Scientist: The target is an antibiotic biosynthesis monooxygenase from Herbaspirillum: MQKILISYSTRPERADENADLIRDVFDELRKTAPEGLRYMALRAANGQFFHFLQAPEGVEPFAQSEAFASFQWDIRTRLLAPAQRLDVTVVGSYGMTDDDS

The starting binder is a nanobody: QVQLVESGGGLVQAGDSLRLACAASGITISDAMVGWFRQAPGKEREYIARISRRSDRTYYADSVKGRYTISRDNAKNTAYLQMNSLKPEDTANYYCAAMSKVYFDDIGDGSFYWGQGTQVTVSS

Predicted starting complex, target first:
């Protein structure tokens, strides 16, 4: 299982648009229900966004996703600086919500 | 070995129309999200239009909505941008771009294939 954390900040005036595009990705995921994918996206009050993804090794879970392509298409025009990517290891988790699953 | 070649740029008068073409090789344009960006001197690259994979849904930036129309011809592996009611503010280098695969962890230029651009200049 690969585990990836992506973080970035958007221009303030583009944050709502960015969040709406992310919601479209999750709407698509609820329909396609890909096996083994765990994915959470977070928006901080300071305009920062975090994406945490856990997926099988060597899988590109959004390769055929129209919603993710739309989200990514012009993301550079929404960002204040390039997004940061980290491969991560989970040190612990507890009581994670299912409200968005 | 993906190549996108833009054509159709030039010098026109305000109010004129112009049609840009983006001929693709090395990818199948019907399997890609294809679109156009522009960059005016001293400004950042601006998204203007895209067409979705397979469904042919189109999307436009507010600055060009109602004046520009994106389309594609899958038999010719070519995308088009029809630009009507051109204004001096539309003066820019216009780039075709394509995304055939999306990468979760790479939100940079590596996710796109880019053309070399075609210059559009609109005089008043």
């Amino acid at each position: 299982m690969q585990k990836i954390l992506i973080s970035y900040s958007t221009r303030p005036e583009r944050a709502d648009e960015n969040a709406d595009l992310i919601r479209d990705v999750f709407d698509e995921l609820r329909k396609t229900a890909p096996e083994g994918l765990r994915y959470m996206a977070l928006r901080a009050a300071n305009g920062q966004f975090f994406h945490f993804l856990q997926a099988p090794e060597g899988v590109e879970p959004f390769a055929q996703s129209e919603a993710f392509a739309s989200f990514q298409w012009d993301i550079r025009t929404r960002l204040l600086a390039p997004a940061q990517r980290l491969d991560v290891t989970v040190v612990g988790s507890y009581g994670m919500t299912d409200d968005d699953s | 070995q993906v190549q996108l070649v833009e054509s159709g740029g030039g010098l026109v008068q305000a109010g004129d129309s112009l049609r840009l073409a983006c001929a693709a090789s090395g990818i199948t344009i019907s399997d890609a999200m294809v679109g156009w960006f522009r960059q005016a001197p001293g400004k950042e690259r601006e998204y203007i239009a895209r067409i979705s994979r397979r469904s042919d849904r189109t999307y436009y930036a507010d600055s060009v909505k109602g004046r520009y129309t994106i389309s594609r011809d899958n038999a010719k592996n070519t995308a088009y941008l029809q630009m009507n009611s051109l204004k001096p503010e539309d003066t820019a280098n216009y780039y075709c771009a394509a995304m055939s695969k999306v990468y979760f962890d790479d939100i940079g230029d590596g996710s796109f294939y880019w053309g070399q651009g075609t210059q559009v200049t609109v005089s008043s």

Where do they meet?

Colleague: The nanobody's CDR3 loop reaches hydrophobic target residues including I4, I6, F62 and F68. CDR2 lies by target Q64 and E66, and several binder side chains surround target W73. Numbering is sequential along each chain, not an antibody scheme. These structures and all binding effects, however plausible, are computed rather than measured.

Scientist: In CDR3, Y103 rests against target E60, and its backbone hydrogen-bonds to target Q72. What does Y103H do?

Colleague: Computed binding is about level, so tyrosine stays. Histidine adds a hydrogen bond to E60, apparently to little benefit.

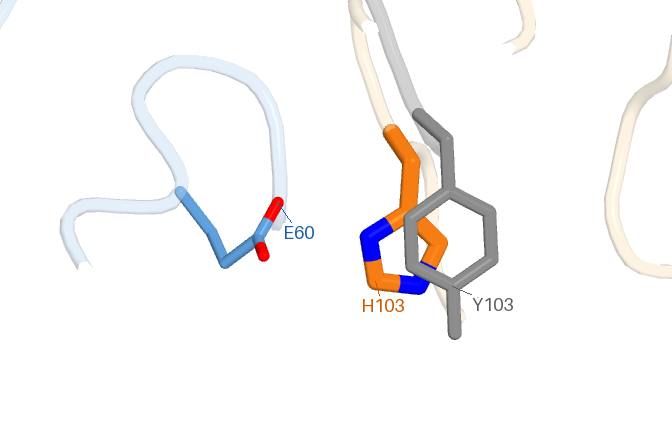
Y103H beside target E60, with the old side chain gray, the new one orange and the target blue. Throughout, dashed lines are the polar contacts of just the one model drawn; the text counts only contacts that most of the models share.

Scientist: What about A97Y with F104M? In CDR3, A97 touches target W73, while F104 fills a target pocket of I4, I6, Y39, H51, L53, F62 and F68.

Colleague: Predicted binding hardly moves, and neither is kept. Tyrosine hydrogen-bonds to W73's backbone, while methionine reaches fewer of the pocket's aromatic residues. A gain and a loss may cancel.

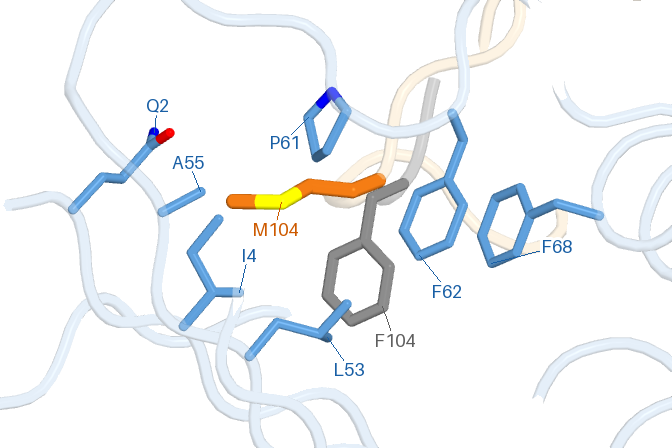
F104M among target I4, L53, F62 and F68.

Scientist: And Y103S, replacing the ring against target E60?

Colleague: Computed binding goes up sharply, making this the working design. Serine keeps the backbone bond, and binder F104 and I107 gain their own to target E60 and Q72, respectively. A small residue probably lets the loop settle.

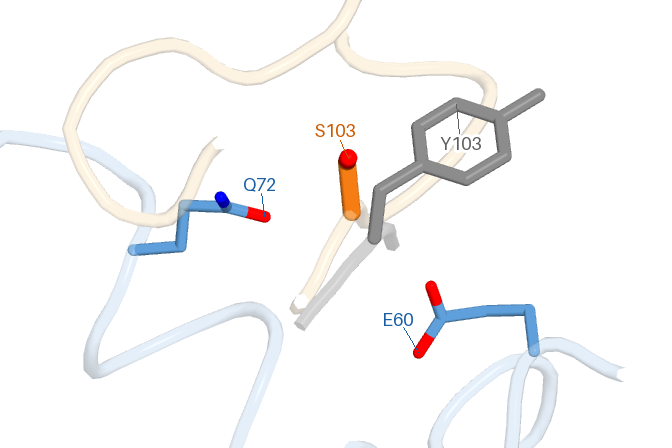
Y103S near target E60 and Q72.

Scientist: What of R53P with G110P? In CDR2, R53 bonds to target A63's backbone and forms a salt bridge with E66; in CDR3, G110 grazes target Q72.

Colleague: The pair is predicted to strengthen binding, and both carry forward. P53 lies against target E66, P110 meets target Q72, I75 and R76, and binder R54 takes over the salt bridge. Either proline might help by stiffening its loop.

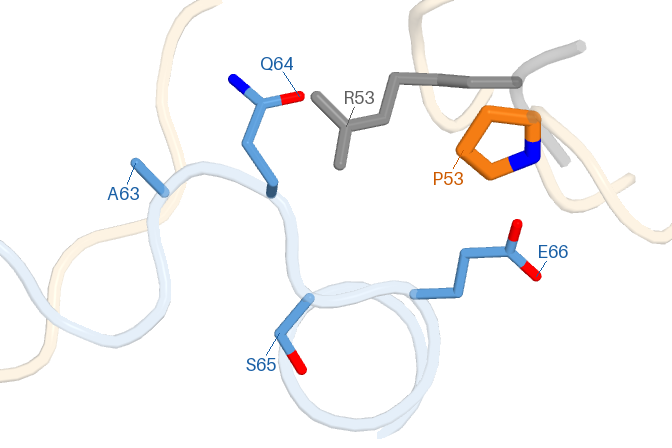
R53P near target A63, Q64 and E66.

Scientist: S103 now hydrogen-bonds to target E60 and Q72, and CDR3's G108 skims target I75, R76, L79 and A83. How does S103T with G108T fare?

Colleague: Computed binding goes down. T108 gains contact with target Y8, I75, L79 and A83, but T103 loses both bonds. Branching near the backbone may strain the loop at either position.

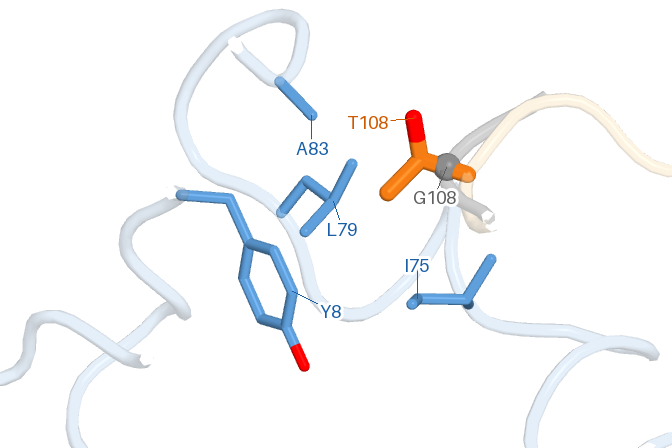
G108T among target Y8, I75, L79 and A83.

Scientist: Suppose G108S comes with G35R, at a CDR1 glycine just reaching target W73?

Colleague: That is predicted to weaken binding greatly. S108 bonds to target A83's backbone and R35 to target S70, but framework Y47 loses target W73 and D74. Arginine may crowd that patch.

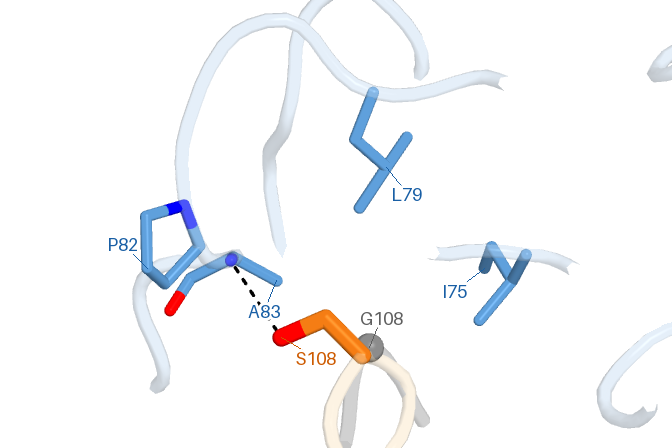
G108S beside target P82 and A83.

Scientist: Binder R54 bonds to target Q64 and E66, and CDR3's V102 nestles against target F62, F68 and A69. What follows from R54K with V102S?

Colleague: Predicted binding falls. Lysine loses arginine's bonds, and serine retains only F68. Lost polar bonding, lost hydrophobic contact or both could be responsible.

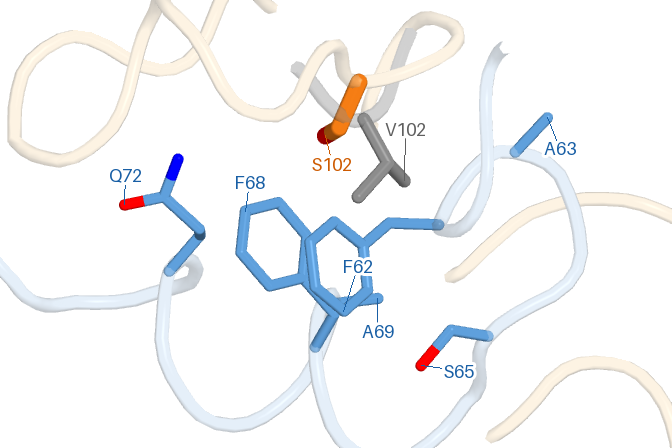
V102S near target F62, F68 and A69.

Scientist: And V102A with S55T, where the CDR2 serine bonds to target E66 through both backbone and side chain?

Colleague: Computed binding goes down here too. Alanine no longer reaches target F62, and threonine loses the backbone bond. Either loss could matter.

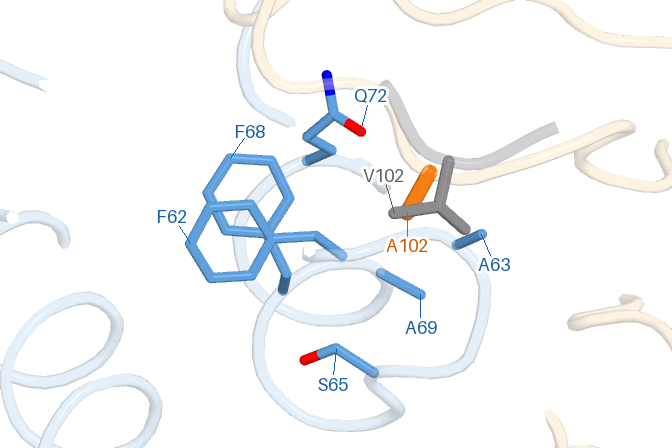
V102A near target F62, F68 and A69.

Scientist: What if R54K, beside target E66, accompanies F104I in the pocket?

Colleague: A large weakening is predicted. Lysine again gives up the bonds, while isoleucine loses target I6, Y39, H51 and F68. It seems too short to replace the ring, though the substitutions aren't separated.

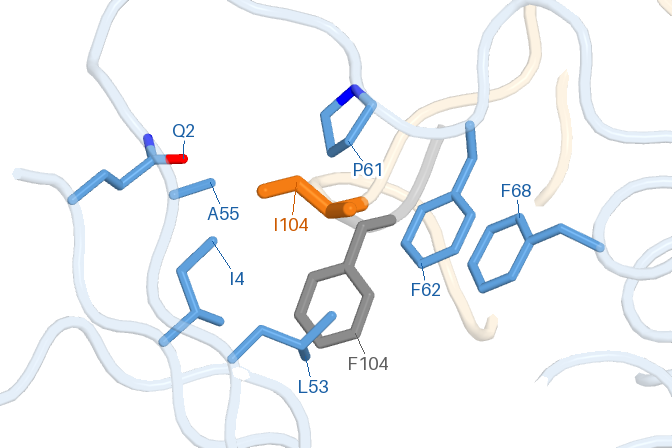
F104I among target I4, L53, F62 and F68.

Scientist: How about F104W in that pocket, with V34I at a CDR1 residue that brushes target W73?

Colleague: Computed binding drops steeply. I34 remains peripheral, while tryptophan trades target I6, Y39, H51 and F68 for Q2, A55 and P61. The larger ring probably cannot sit where phenylalanine does.

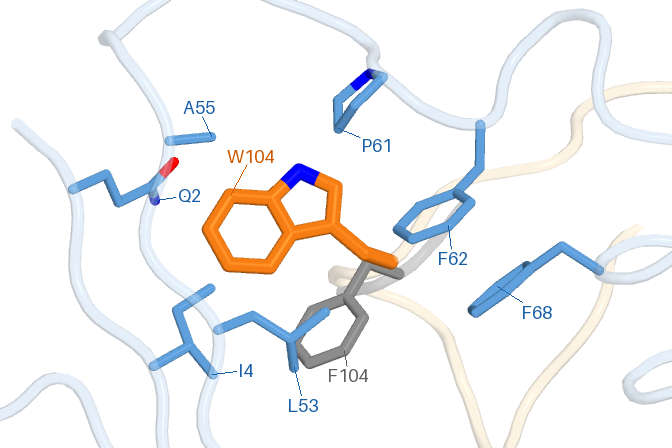
F104W among target Q2, A55, P61 and F68.

Scientist: The working design still has P53 against target E66 and G108 loosely beside target A83. What do P53G and G108D do?

Colleague: They are predicted to strengthen binding, and both join the working design. G53's backbone bonds to E66, while D108 bonds to target R76 through its own backbone and also to A83's backbone. These bonds may explain the gain, but neither substitution can be credited alone.

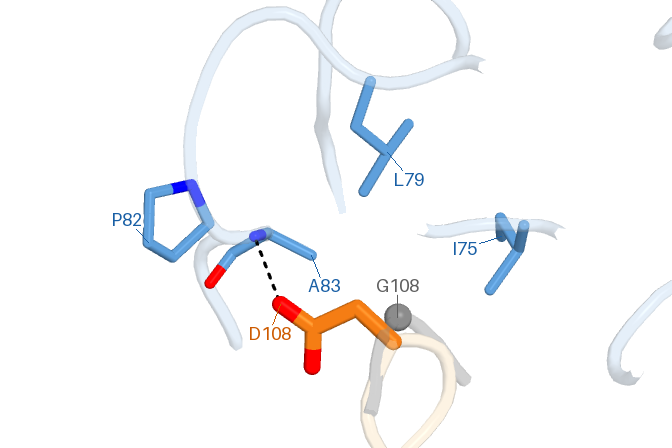
G108D near target I75, P82 and A83.

Scientist: CDR3's I107 now sits against target I6, H51, F68 and F71. What happens with I107D?

Colleague: Computed binding goes far down. Aspartate forms a salt bridge with target R85 but abandons those contacts, and binder F104 loses part of its pocket. The charge pair apparently cannot repay the lost hydrophobic burial.

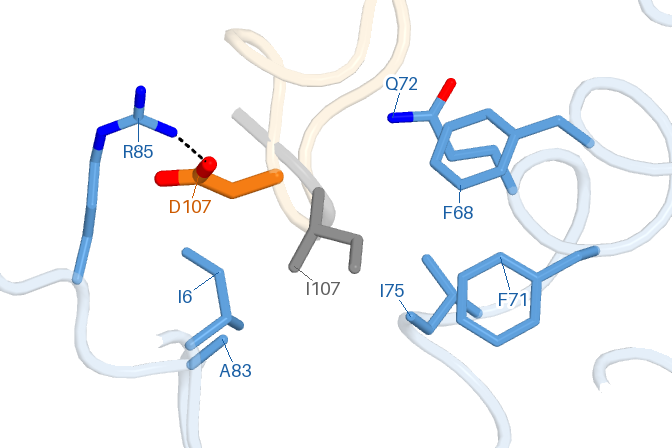
I107D among target I6, F68, F71 and R85.

Scientist: Binder G53 and S103 make backbone bonds to target E66 and Q72, respectively. What about G53A with S103Q?

Colleague: This variant is predicted to weaken binding. Q103 keeps its bond, A53 loses its own, and binder D105 loses a salt bridge to target R85. Glycine may allow a backbone shape that alanine resists, though glutamine could also contribute.

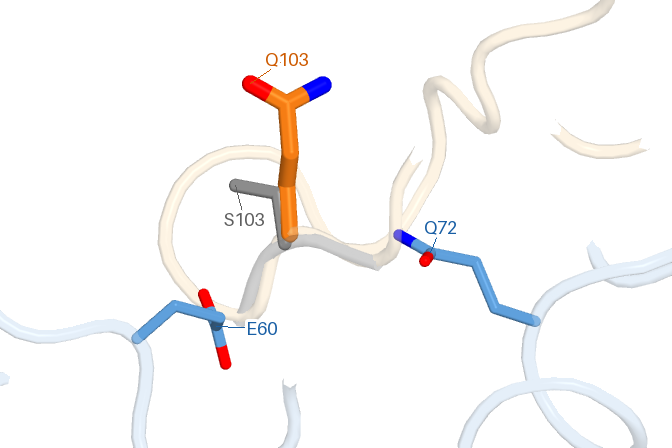
S103Q near target E60 and Q72.

Scientist: And S103N with G35F, at the glycine bordering target W73?

Colleague: Predicted binding falls substantially. N103 keeps the backbone bond. F35 contacts W73, but binder M33 loses that contact and binder Y47 loses target D74. As with arginine, bulk at 35 may displace its neighbors.

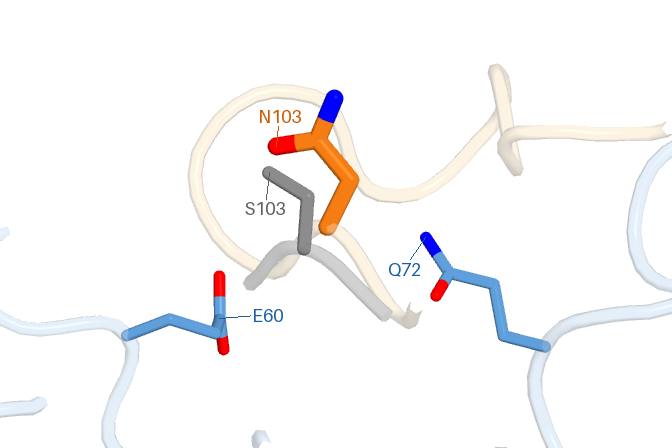
S103N near target E60 and Q72.

Scientist: What does I107T do to the hydrophobic contacts around target F68?

Colleague: Computed binding goes down. Threonine holds target I6 and F71 but loses H51 and F68, probably being too small and polar.

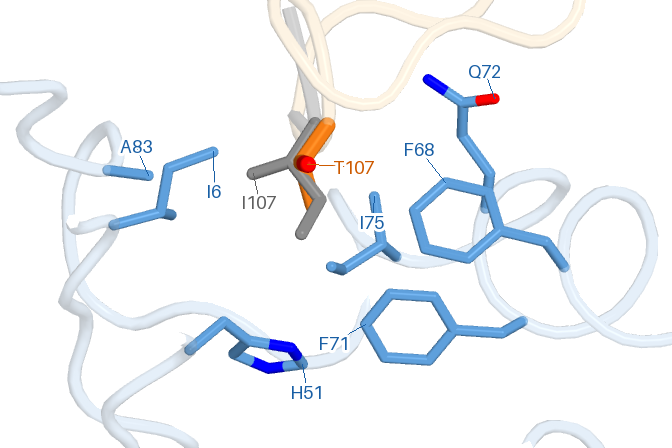
I107T among target I6, H51, F68 and F71.

Scientist: Take V102L, at the valine touching target F62, F68 and A69, with F112R, at a CDR3 ring lying against target W73.

Colleague: Together they are predicted to weaken binding severely. Leucine exchanges target F68 for A63, and binder M99 loses target Q72. Arginine still touches W73 and bonds to its backbone. Leucine's fit or the missing aromatic ring could be the cause.

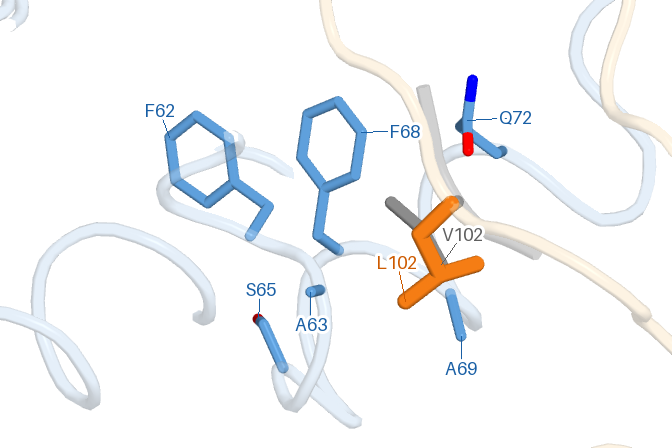
V102L near target F62, A63 and F68.

Scientist: What about I107V in its hydrophobic patch, with D108S at the residue bonded to target R76 and A83?

Colleague: Computed binding declines. Serine preserves those bonds, whereas valine loses target I6 and H51. That suggests the shorter side chain at 107, without isolating it.

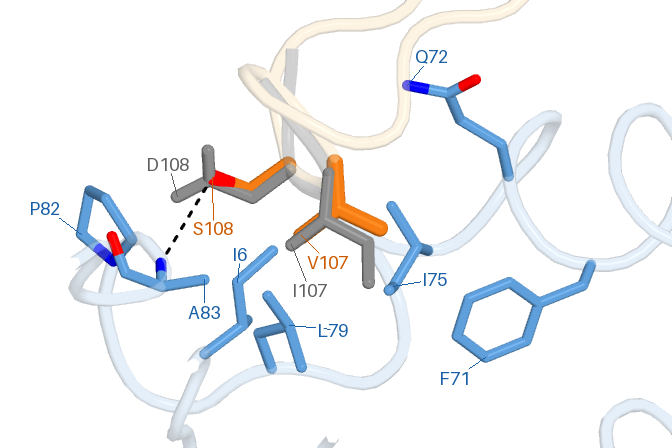
I107V and D108S near target I6, F71, P82 and A83.

Scientist: And F104M alone, replacing the ring in the pocket?

Colleague: It is predicted to weaken binding. Of the target's pocket residues, methionine keeps only L53 and F62, so it likely underfills the space. Its earlier neutral showing came with A97Y and a different background.

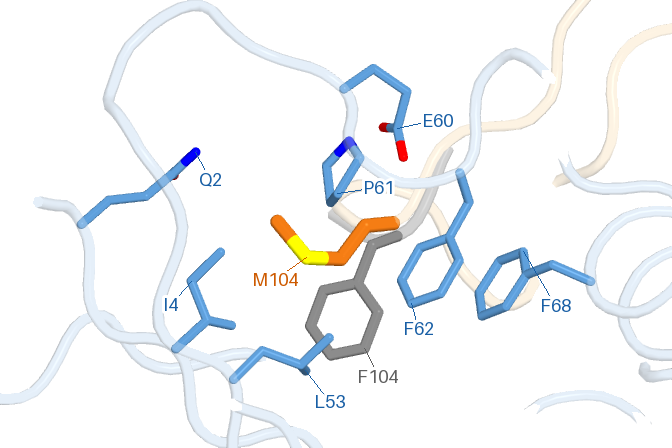
F104M among target L53, E60, F62 and F68.

Scientist: In CDR3, S103 and D106 both make backbone bonds to target Q72. How do S103E and D106E fare?

Colleague: Computed binding goes down. Both bonds persist, and only binder M99's contact with Q72 is lost, so the contacts offer little explanation.

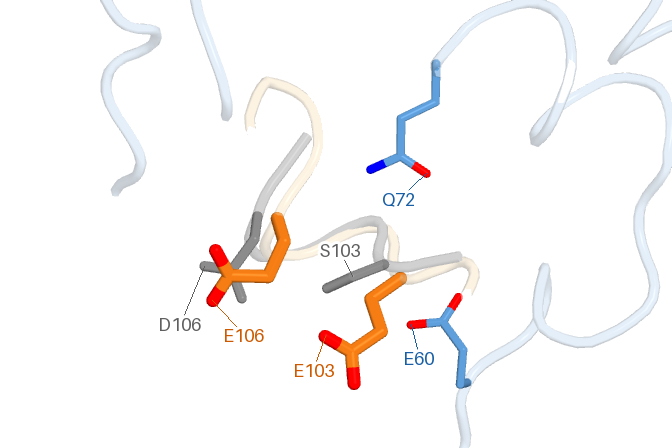
S103E and D106E near target E60 and Q72.

Scientist: Which design comes out best overall?

Colleague: The one carrying R53G, Y103S, G108D and G110P, predicted to bind far more strongly than the start: QVQLVESGGGLVQAGDSLRLACAASGITISDAMVGWFRQAPGKEREYIARISGRSDRTYYADSVKGRYTISRDNAKNTAYLQMNSLKPEDTANYYCAAMSKVSFDDIDDPSFYWGQGTQVTVSS

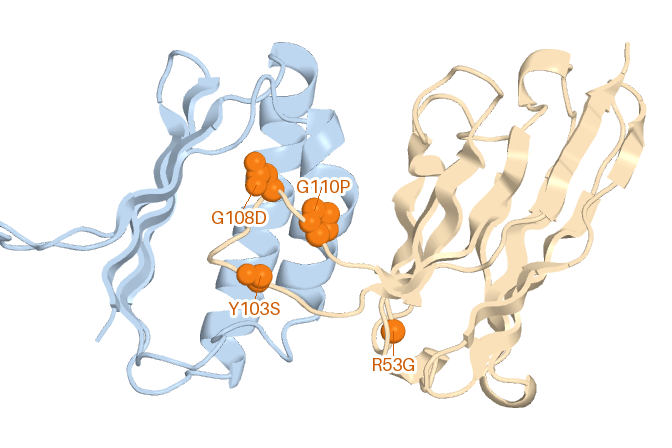
The final complex, with the target pale blue, the binder pale orange and side chains that differ from the start as orange spheres.

Scientist: So what does this target want from a binder?

Colleague: The predictions favor closely fitted hydrophobic side chains in CDR3: phenylalanine at 104, isoleucine at 107 and, judging from paired substitutions, valine at 102. They favor a small serine at 103, with the loop's backbone bonding to target E60 and Q72. Binder G53 with D108, along with P110 and a retained R54, also look favorable, though that evidence comes only from pairs.

They argue against resizing F104, or making I107 shorter or polar, even for a salt bridge. Around target W73, they suggest keeping binder M33, Y47 and F112 undisturbed and avoiding bulk at binder position 35.